# Shaping a nanobody against a bacterial NTF2 family protein

The target is a bacterial protein of the nuclear transport factor 2 (NTF2) family.

Target sequence: MSTISTPAAAIQLYIDGVADGDAAALESAFHPDARMFGALGGQRVDIPIAEMIAMVSAQPANVDGTFKATVRSIEEHGDVASATVDEENFWGSVSFTDVFSLACFDGNWQIVGKIFTHTGGAPPGA

Starting nanobody: QVQLQESGGGLVQPGGSLRLSCAASGFTFNAHFMSWVRQAPGEGREWVSTISPLGLSIYYADSVEGRFTIARDNVKNTLYLLMDSLKSDDTAVYYCARSIFFPGIEWIDYWGQGTQVTVSS

The target's site spans a helix bearing Glu51 and Met55, strands bearing Leu40, Val45, Ile47, Phe96 and Phe116, and loops bearing Gln59, Trp91 and Pro123. The nanobody meets it with its three binding loops, CDR1, CDR2 and CDR3. Numbering is sequential along each chain, not by an antibody scheme.

All structures and binding effects here come from computational prediction, not from experiment. Every change is made in the binder, and each design is built on and compared with the best design so far.

## Phe33Tyr, Tyr59Asn and Pro103Asn

Q: What does a more polar residue in each loop do?

A: The design comes out behind in the prediction. Tyr33 still meets target Met55, and Asn103 target Gln43. Asn59, however, loses the tyrosine's contact with target Val45 and its hydrogen bond to the Asp46 backbone, and binder Ser57 leaves that strand too. This loosening may explain the result.

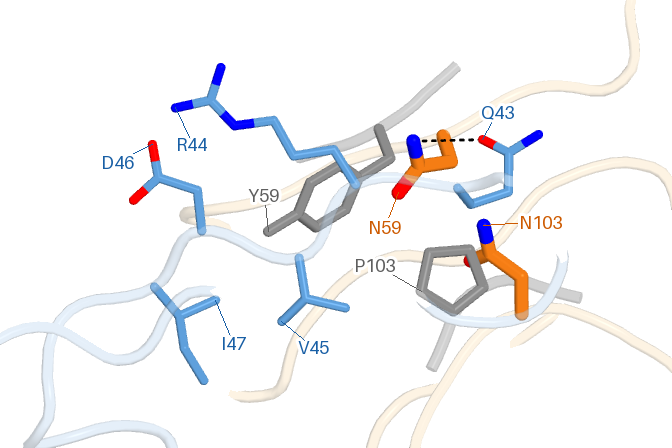
Tyr59Asn and Pro103Asn beside target Gln43 to Ile47, with old side chains gray, new ones orange and target residues blue. These views use one predicted model apiece and draw its polar contacts as dashes; a bond that most other predictions lack is treated as absent in the text.

## Ala31Ile, Ser52Asn, Ser57Leu and Tyr59Lys

Q: How does a larger CDR1 residue fare alongside three CDR2 changes?

A: The prediction puts it far behind. The original CDR2 residues hydrogen-bond to target Glu51 and the Asp46 backbone. The variant cannot be placed reliably, so its contacts offer no explanation.

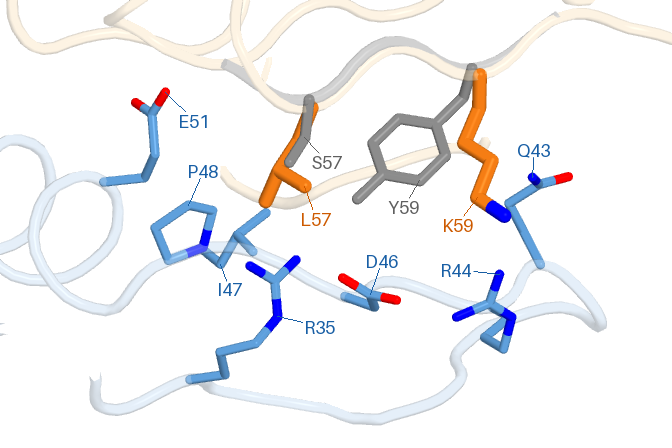
Ser57Leu and Tyr59Lys overlaid on the earlier pose, near target Arg44, Asp46 and Ile47.

## Phe33Val, Leu56Trp, Ser57Tyr and Ile100Tyr

Q: What if CDR1 loses a ring while the other loops gain some?

A: This design lands far behind. Tyr57 hydrogen-bonds to target Arg35 instead of Asp46, Trp56 loses target Pro48, and Tyr100 lacks the backbone bond to target Gln59. Val33 keeps target Met55. New packing appears, but the bulky rings may disturb the backbone fit.

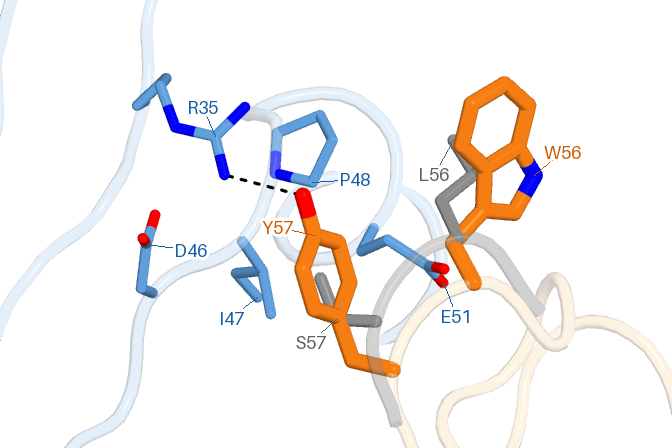
Ser57Tyr and Leu56Trp with target Arg35, Asp46, Pro48 and Glu51.

## Ser52Tyr, Ile100Asp, Pro103Lys and Glu106Ile

Q: How do rearranged CDR3 charges and a CDR2 tyrosine compare?

A: They come out far behind, and the nanobody shifts. Tyr52 touches target Glu51 without serine's hydrogen bond. Asp100 gives up target Gln59, Trp91 and Pro124, perhaps because a charge suits that largely nonpolar spot poorly. Lys103 and Ile106 only graze the target.

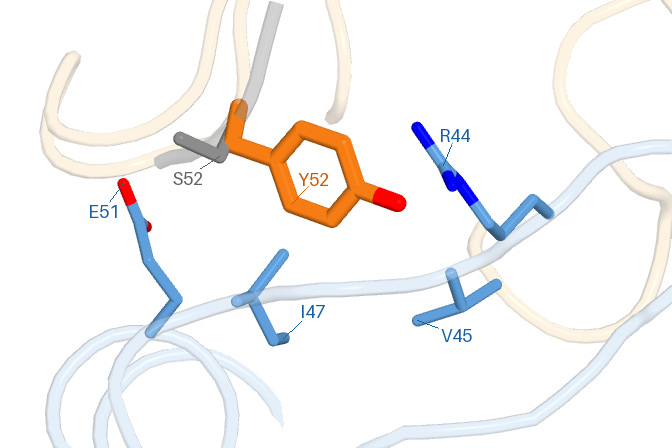
Ser52Tyr beside target Ile47 and Glu51.

## Leu54Val and Phe102His

Q: What follows from a shorter CDR2 side chain and a polar CDR3 ring?

A: The pair falls far behind in the prediction. Val54 no longer reaches target Ala50 and Ala54. His102 gains hydrogen bonds to the target backbone at Leu40 and Gln43 but loses Phe116. Reduced helix coverage or the cost of burying a polar ring could be responsible.

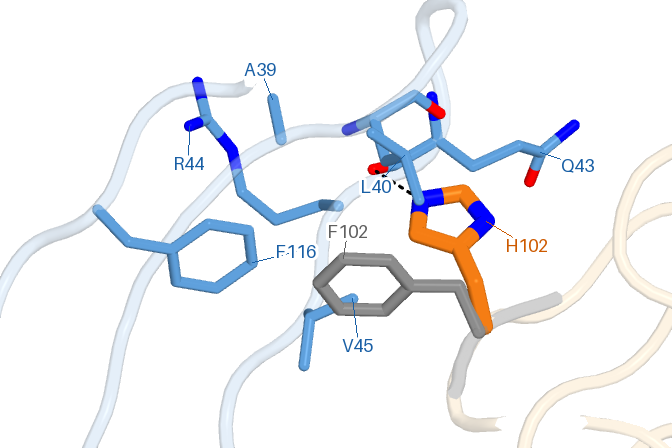
Phe102His among target Leu40, Gln43, Val45 and Phe116.

## His32Ser and Trp107Leu

Q: What happens when rings in CDR1 and CDR3 become smaller side chains?

A: The design finishes far behind. Ser32 loses target Gln59. Tryptophan at 107 spans target Leu40, Trp91, Val94 and Pro123, whereas leucine reaches only Leu40, probably leaving this hydrophobic patch underfilled.

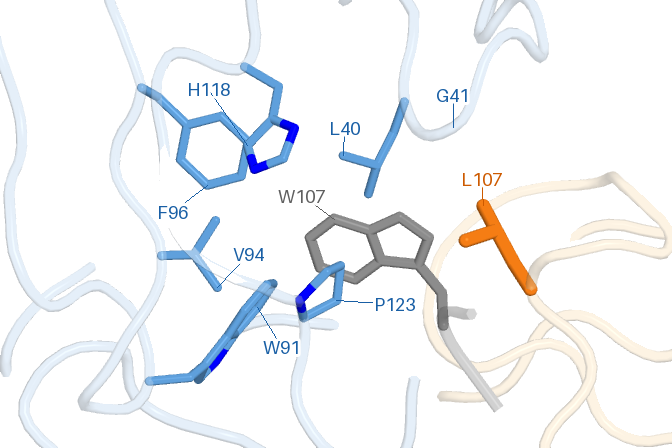
Trp107Leu with target Leu40, Trp91, Val94 and Pro123.

## Ser52Thr and Glu106Tyr

Q: What do an extra CDR2 methyl group and a CDR3 tyrosine bring?

A: They come out ahead in the prediction, and both are carried forward. Thr52 retains a hydroxyl and the hydrogen bond to target Glu51. Tyr106 rests against target Gly41, which glutamate only brushed, and binder Trp107 gains target Phe96 and Ala122. CDR3 may sit more snugly, though neither change is tested alone.

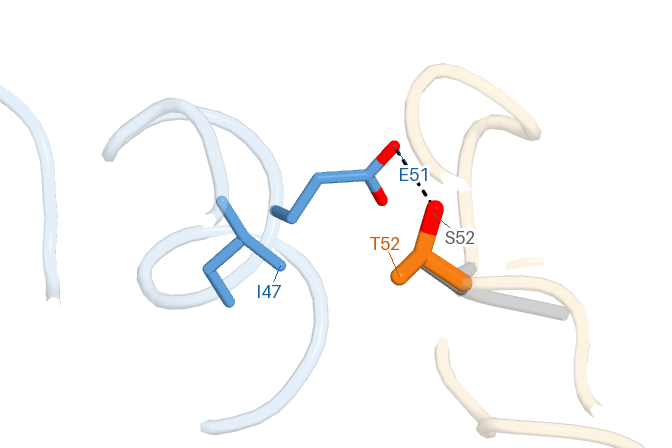
Ser52Thr beside target Ile47 and Glu51.

## Thr28Ile, Ala31Gly and Phe33Trp

Q: How does a reworked CDR1 fare?

A: It moves ahead, giving a new best design so far. Ile28 reaches target Ala58, where threonine had no stable contact, and Gly31 preserves the backbone bond to target Gln59. Trp33 extends from target Met55 to Val45 and Ile47. The added nonpolar packing plausibly outweighs CDR2's lost hydrogen bonds to target Asp46.

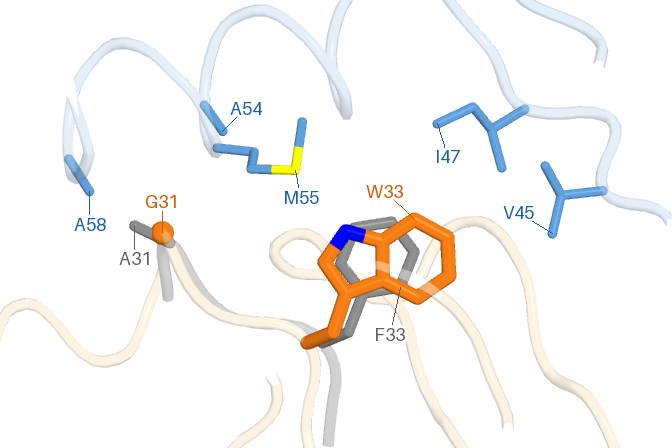
Ala31Gly and Phe33Trp with target Val45, Ile47, Met55 and Ala58.

## His32Tyr, Ser57Thr, Ile100Pro and Phe102Gly

Q: What do proline and glycine in CDR3 do, with a change in each other loop?

A: The prediction places this design ahead, and all four changes are kept. Tyr32 and Pro100 maintain contact with target Gln59, and Thr57 settles against target Ile47. Gly102 surrenders broad packing, including target Val45 and Phe116, while binder Phe101 gains target Leu40. Contacts alone do not explain the gain; rigid proline and flexible glycine may favor a suitable loop shape.

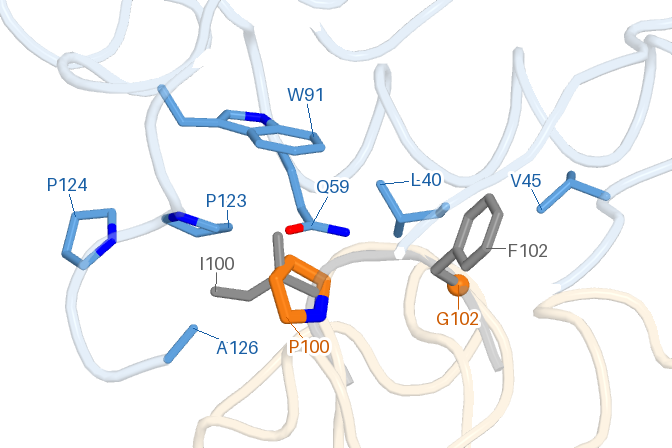
Ile100Pro and Phe102Gly with target Leu40, Val45, Gln59 and Pro123.

## Ile28Val, Thr52Arg and Phe101Gln

Q: What about a trimmed CDR1 residue plus long polar side chains in CDR2 and CDR3?

A: The result is far behind, with no dependable pose. Phe101 had filled a hydrophobic pocket of target Met36, Leu40, Met55, Trp91, Phe96 and Phe116. Glutamine may suit it poorly, and arginine may not fit threonine's place beside target Glu51, but both are inferences.

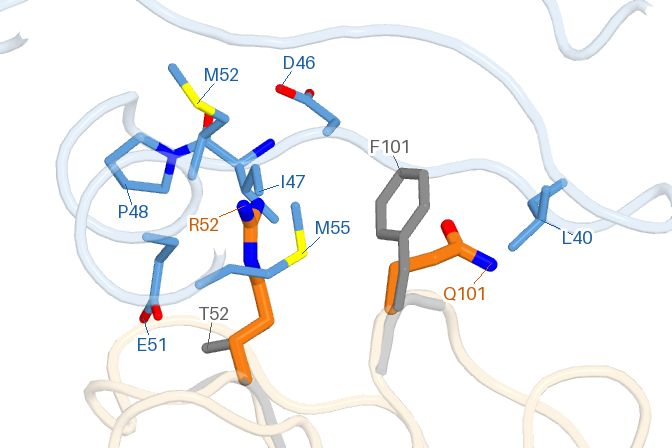
Phe101Gln and Thr52Arg overlaid on the earlier pose, near target Leu40, Glu51 and Met55.

## Thr52Lys, Pro53Lys, Leu56Tyr and Trp107Val

Q: How does a more positive CDR2 fare with valine in CDR3?

A: It comes out far behind, and its placement is uncertain. Lysine might complement target Glu51 in charge, yet is much longer than the threonine bonded there. Valine probably cannot cover tryptophan's patch, which includes target Leu40, His118 and Pro123.

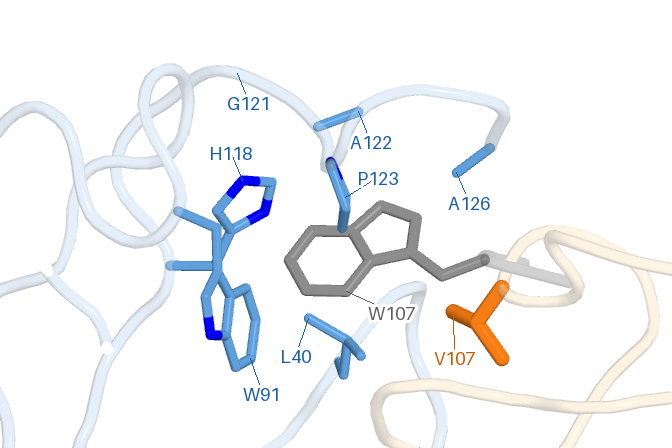
Trp107Val overlaid on the earlier pose, near target Leu40, His118 and Pro123.

## Asn30Ser and Thr57Val

Q: What do serine in CDR1 and valine in CDR2 do?

A: The design comes out about level and is not carried forward. Position 30 still skims target Ala54. Valine, shaped like threonine, keeps target Ile47, suggesting that the hydroxyl at 57 matters little.

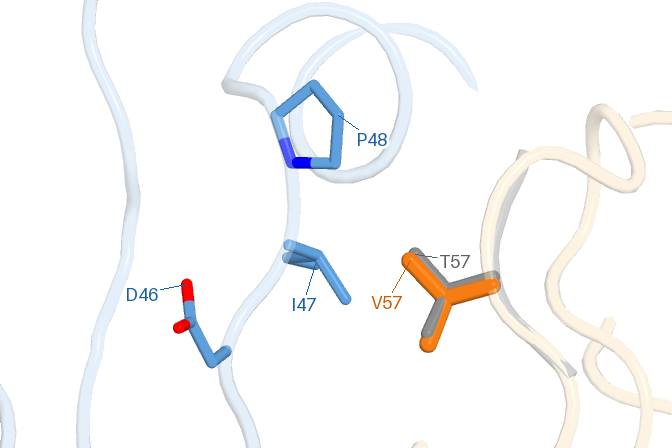
Thr57Val beside target Asp46, Ile47 and Pro48.

## Leu54Arg and Thr57Phe

Q: How do two larger CDR2 side chains compare?

A: They fall behind in the prediction. Arg54 keeps target Ala50, Glu51 and Ala54, and Phe57 keeps target Ile47. The unchanged contacts leave the setback unexplained.

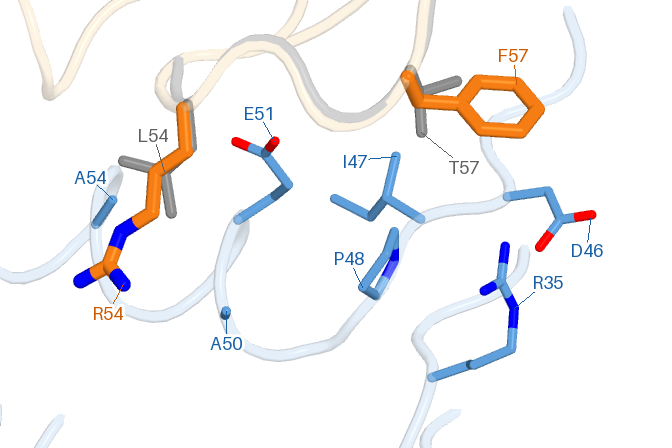
Leu54Arg and Thr57Phe with target Ile47, Ala50, Glu51 and Ala54.

## Tyr59Leu, Phe101Val and Trp107Asn

Q: What if three aromatic residues in CDR2 and CDR3 are replaced?

A: The design ends up behind. Val101 retains target Leu40, Met55 and Trp91 but misses Met36, Phe96 and Phe116, while Asn107 hardly meets the target. Binder Tyr59 was already peripheral, so lost CDR3 packing is the likelier cause.

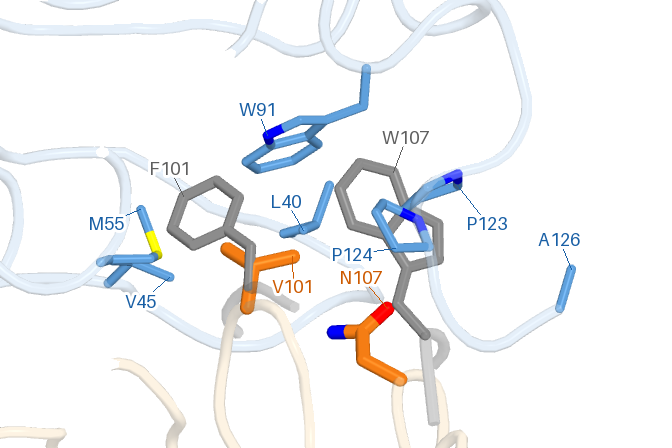
Phe101Val and Trp107Asn with target Leu40, Met55, Trp91 and Pro123.

## Tyr32Asp, Leu56Phe and Tyr106Arg

Q: What happens when two tyrosines become charged residues and CDR2 gains a ring?

A: The prediction leaves this design far behind. Phe56 preserves leucine's contacts with target Pro48 and Glu51. Asp32 trades packing against target Gln59 for a hydrogen bond, while binder Gly31 loses its own bond there. Arg106 loses target Leu40. The charges may be poor substitutes for flat rings.

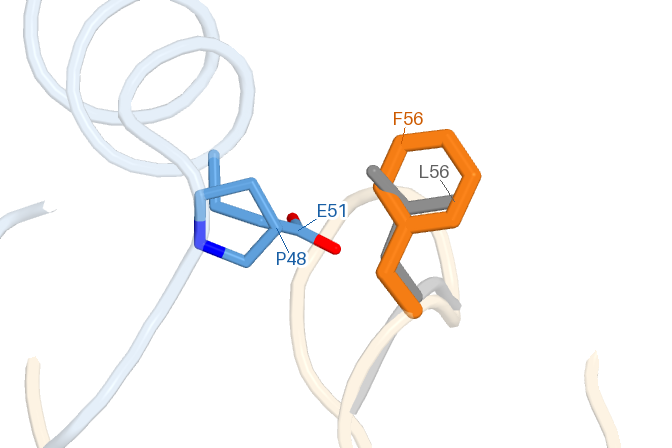
Leu56Phe against target Pro48 and Glu51.

## Tyr59Pro and Phe101Ile

Q: How do proline in CDR2 and isoleucine in CDR3 fare?

A: They come out behind. Like valine, Ile101 misses target Met36, Phe96 and Phe116, suggesting that hydrophobicity without reach is insufficient. Pro59 makes no stable contact and may distort CDR2, since binder Gly55 and Leu56 lose their backbone bonds to target Glu51.

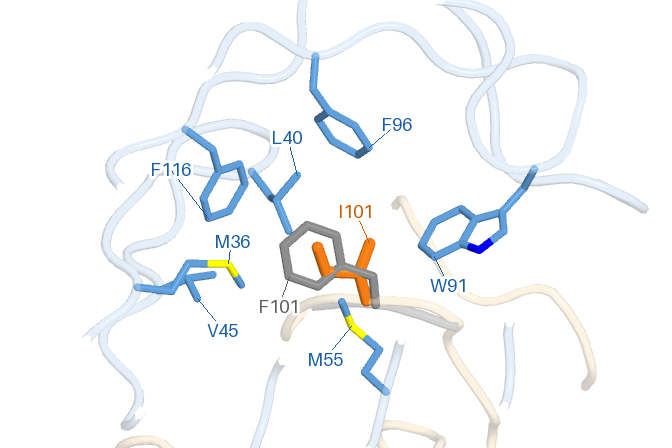
Phe101Ile among target Met36, Met55, Trp91, Phe96 and Phe116.

## The overall best design

The best design combines Thr28Ile, Ala31Gly, His32Tyr, Phe33Trp, Ser52Thr, Ser57Thr, Ile100Pro, Phe102Gly and Glu106Tyr. It comes out far ahead of the start, with a confidently predicted interface.

Final sequence: QVQLQESGGGLVQPGGSLRLSCAASGFIFNGYWMSWVRQAPGEGREWVSTITPLGLTIYYADSVEGRFTIARDNVKNTLYLLMDSLKSDDTAVYYCARSPFGPGIYWIDYWGQGTQVTVSS

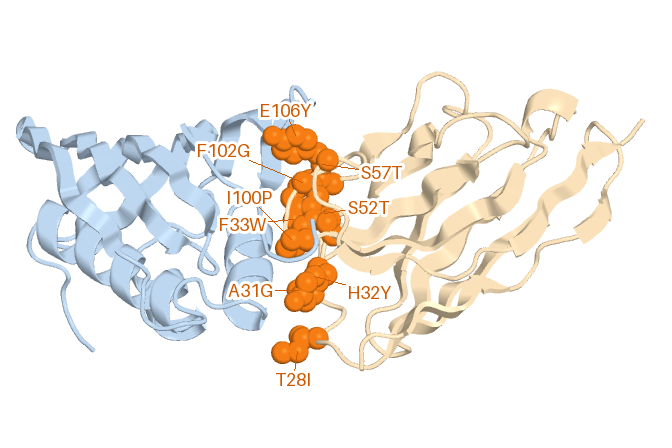
The final complex, with the target pale blue, the binder pale orange and changed side chains as orange spheres.

## What this target wants from a binder

The predictions favor large aromatics at binder positions 101 and 107, covering the hydrophobic surface around target Leu40 and Phe96. In CDR2, they favor a small hydroxyl residue at 52 and a backbone at 54 to 56 that hydrogen-bonds to target Glu51, with leucines at 54 and 56 and compact threonine or valine at 57.

Around this core, the favored binder sets Ile28 against target Ala58, Trp33 against target Val45 and Ile47, and Tyr106 against target Leu40 and Gly41. Binder Gly31, Tyr32 and Pro100 hold target Gln59. Position 102 can do without a ring, at least in this combination.

Because the changes come in groups, single-position lessons remain inferences. The predictions argue against shrinking 101 or 107, placing long or bulky residues at 52, and introducing charges at 32, 54, 100 or 106.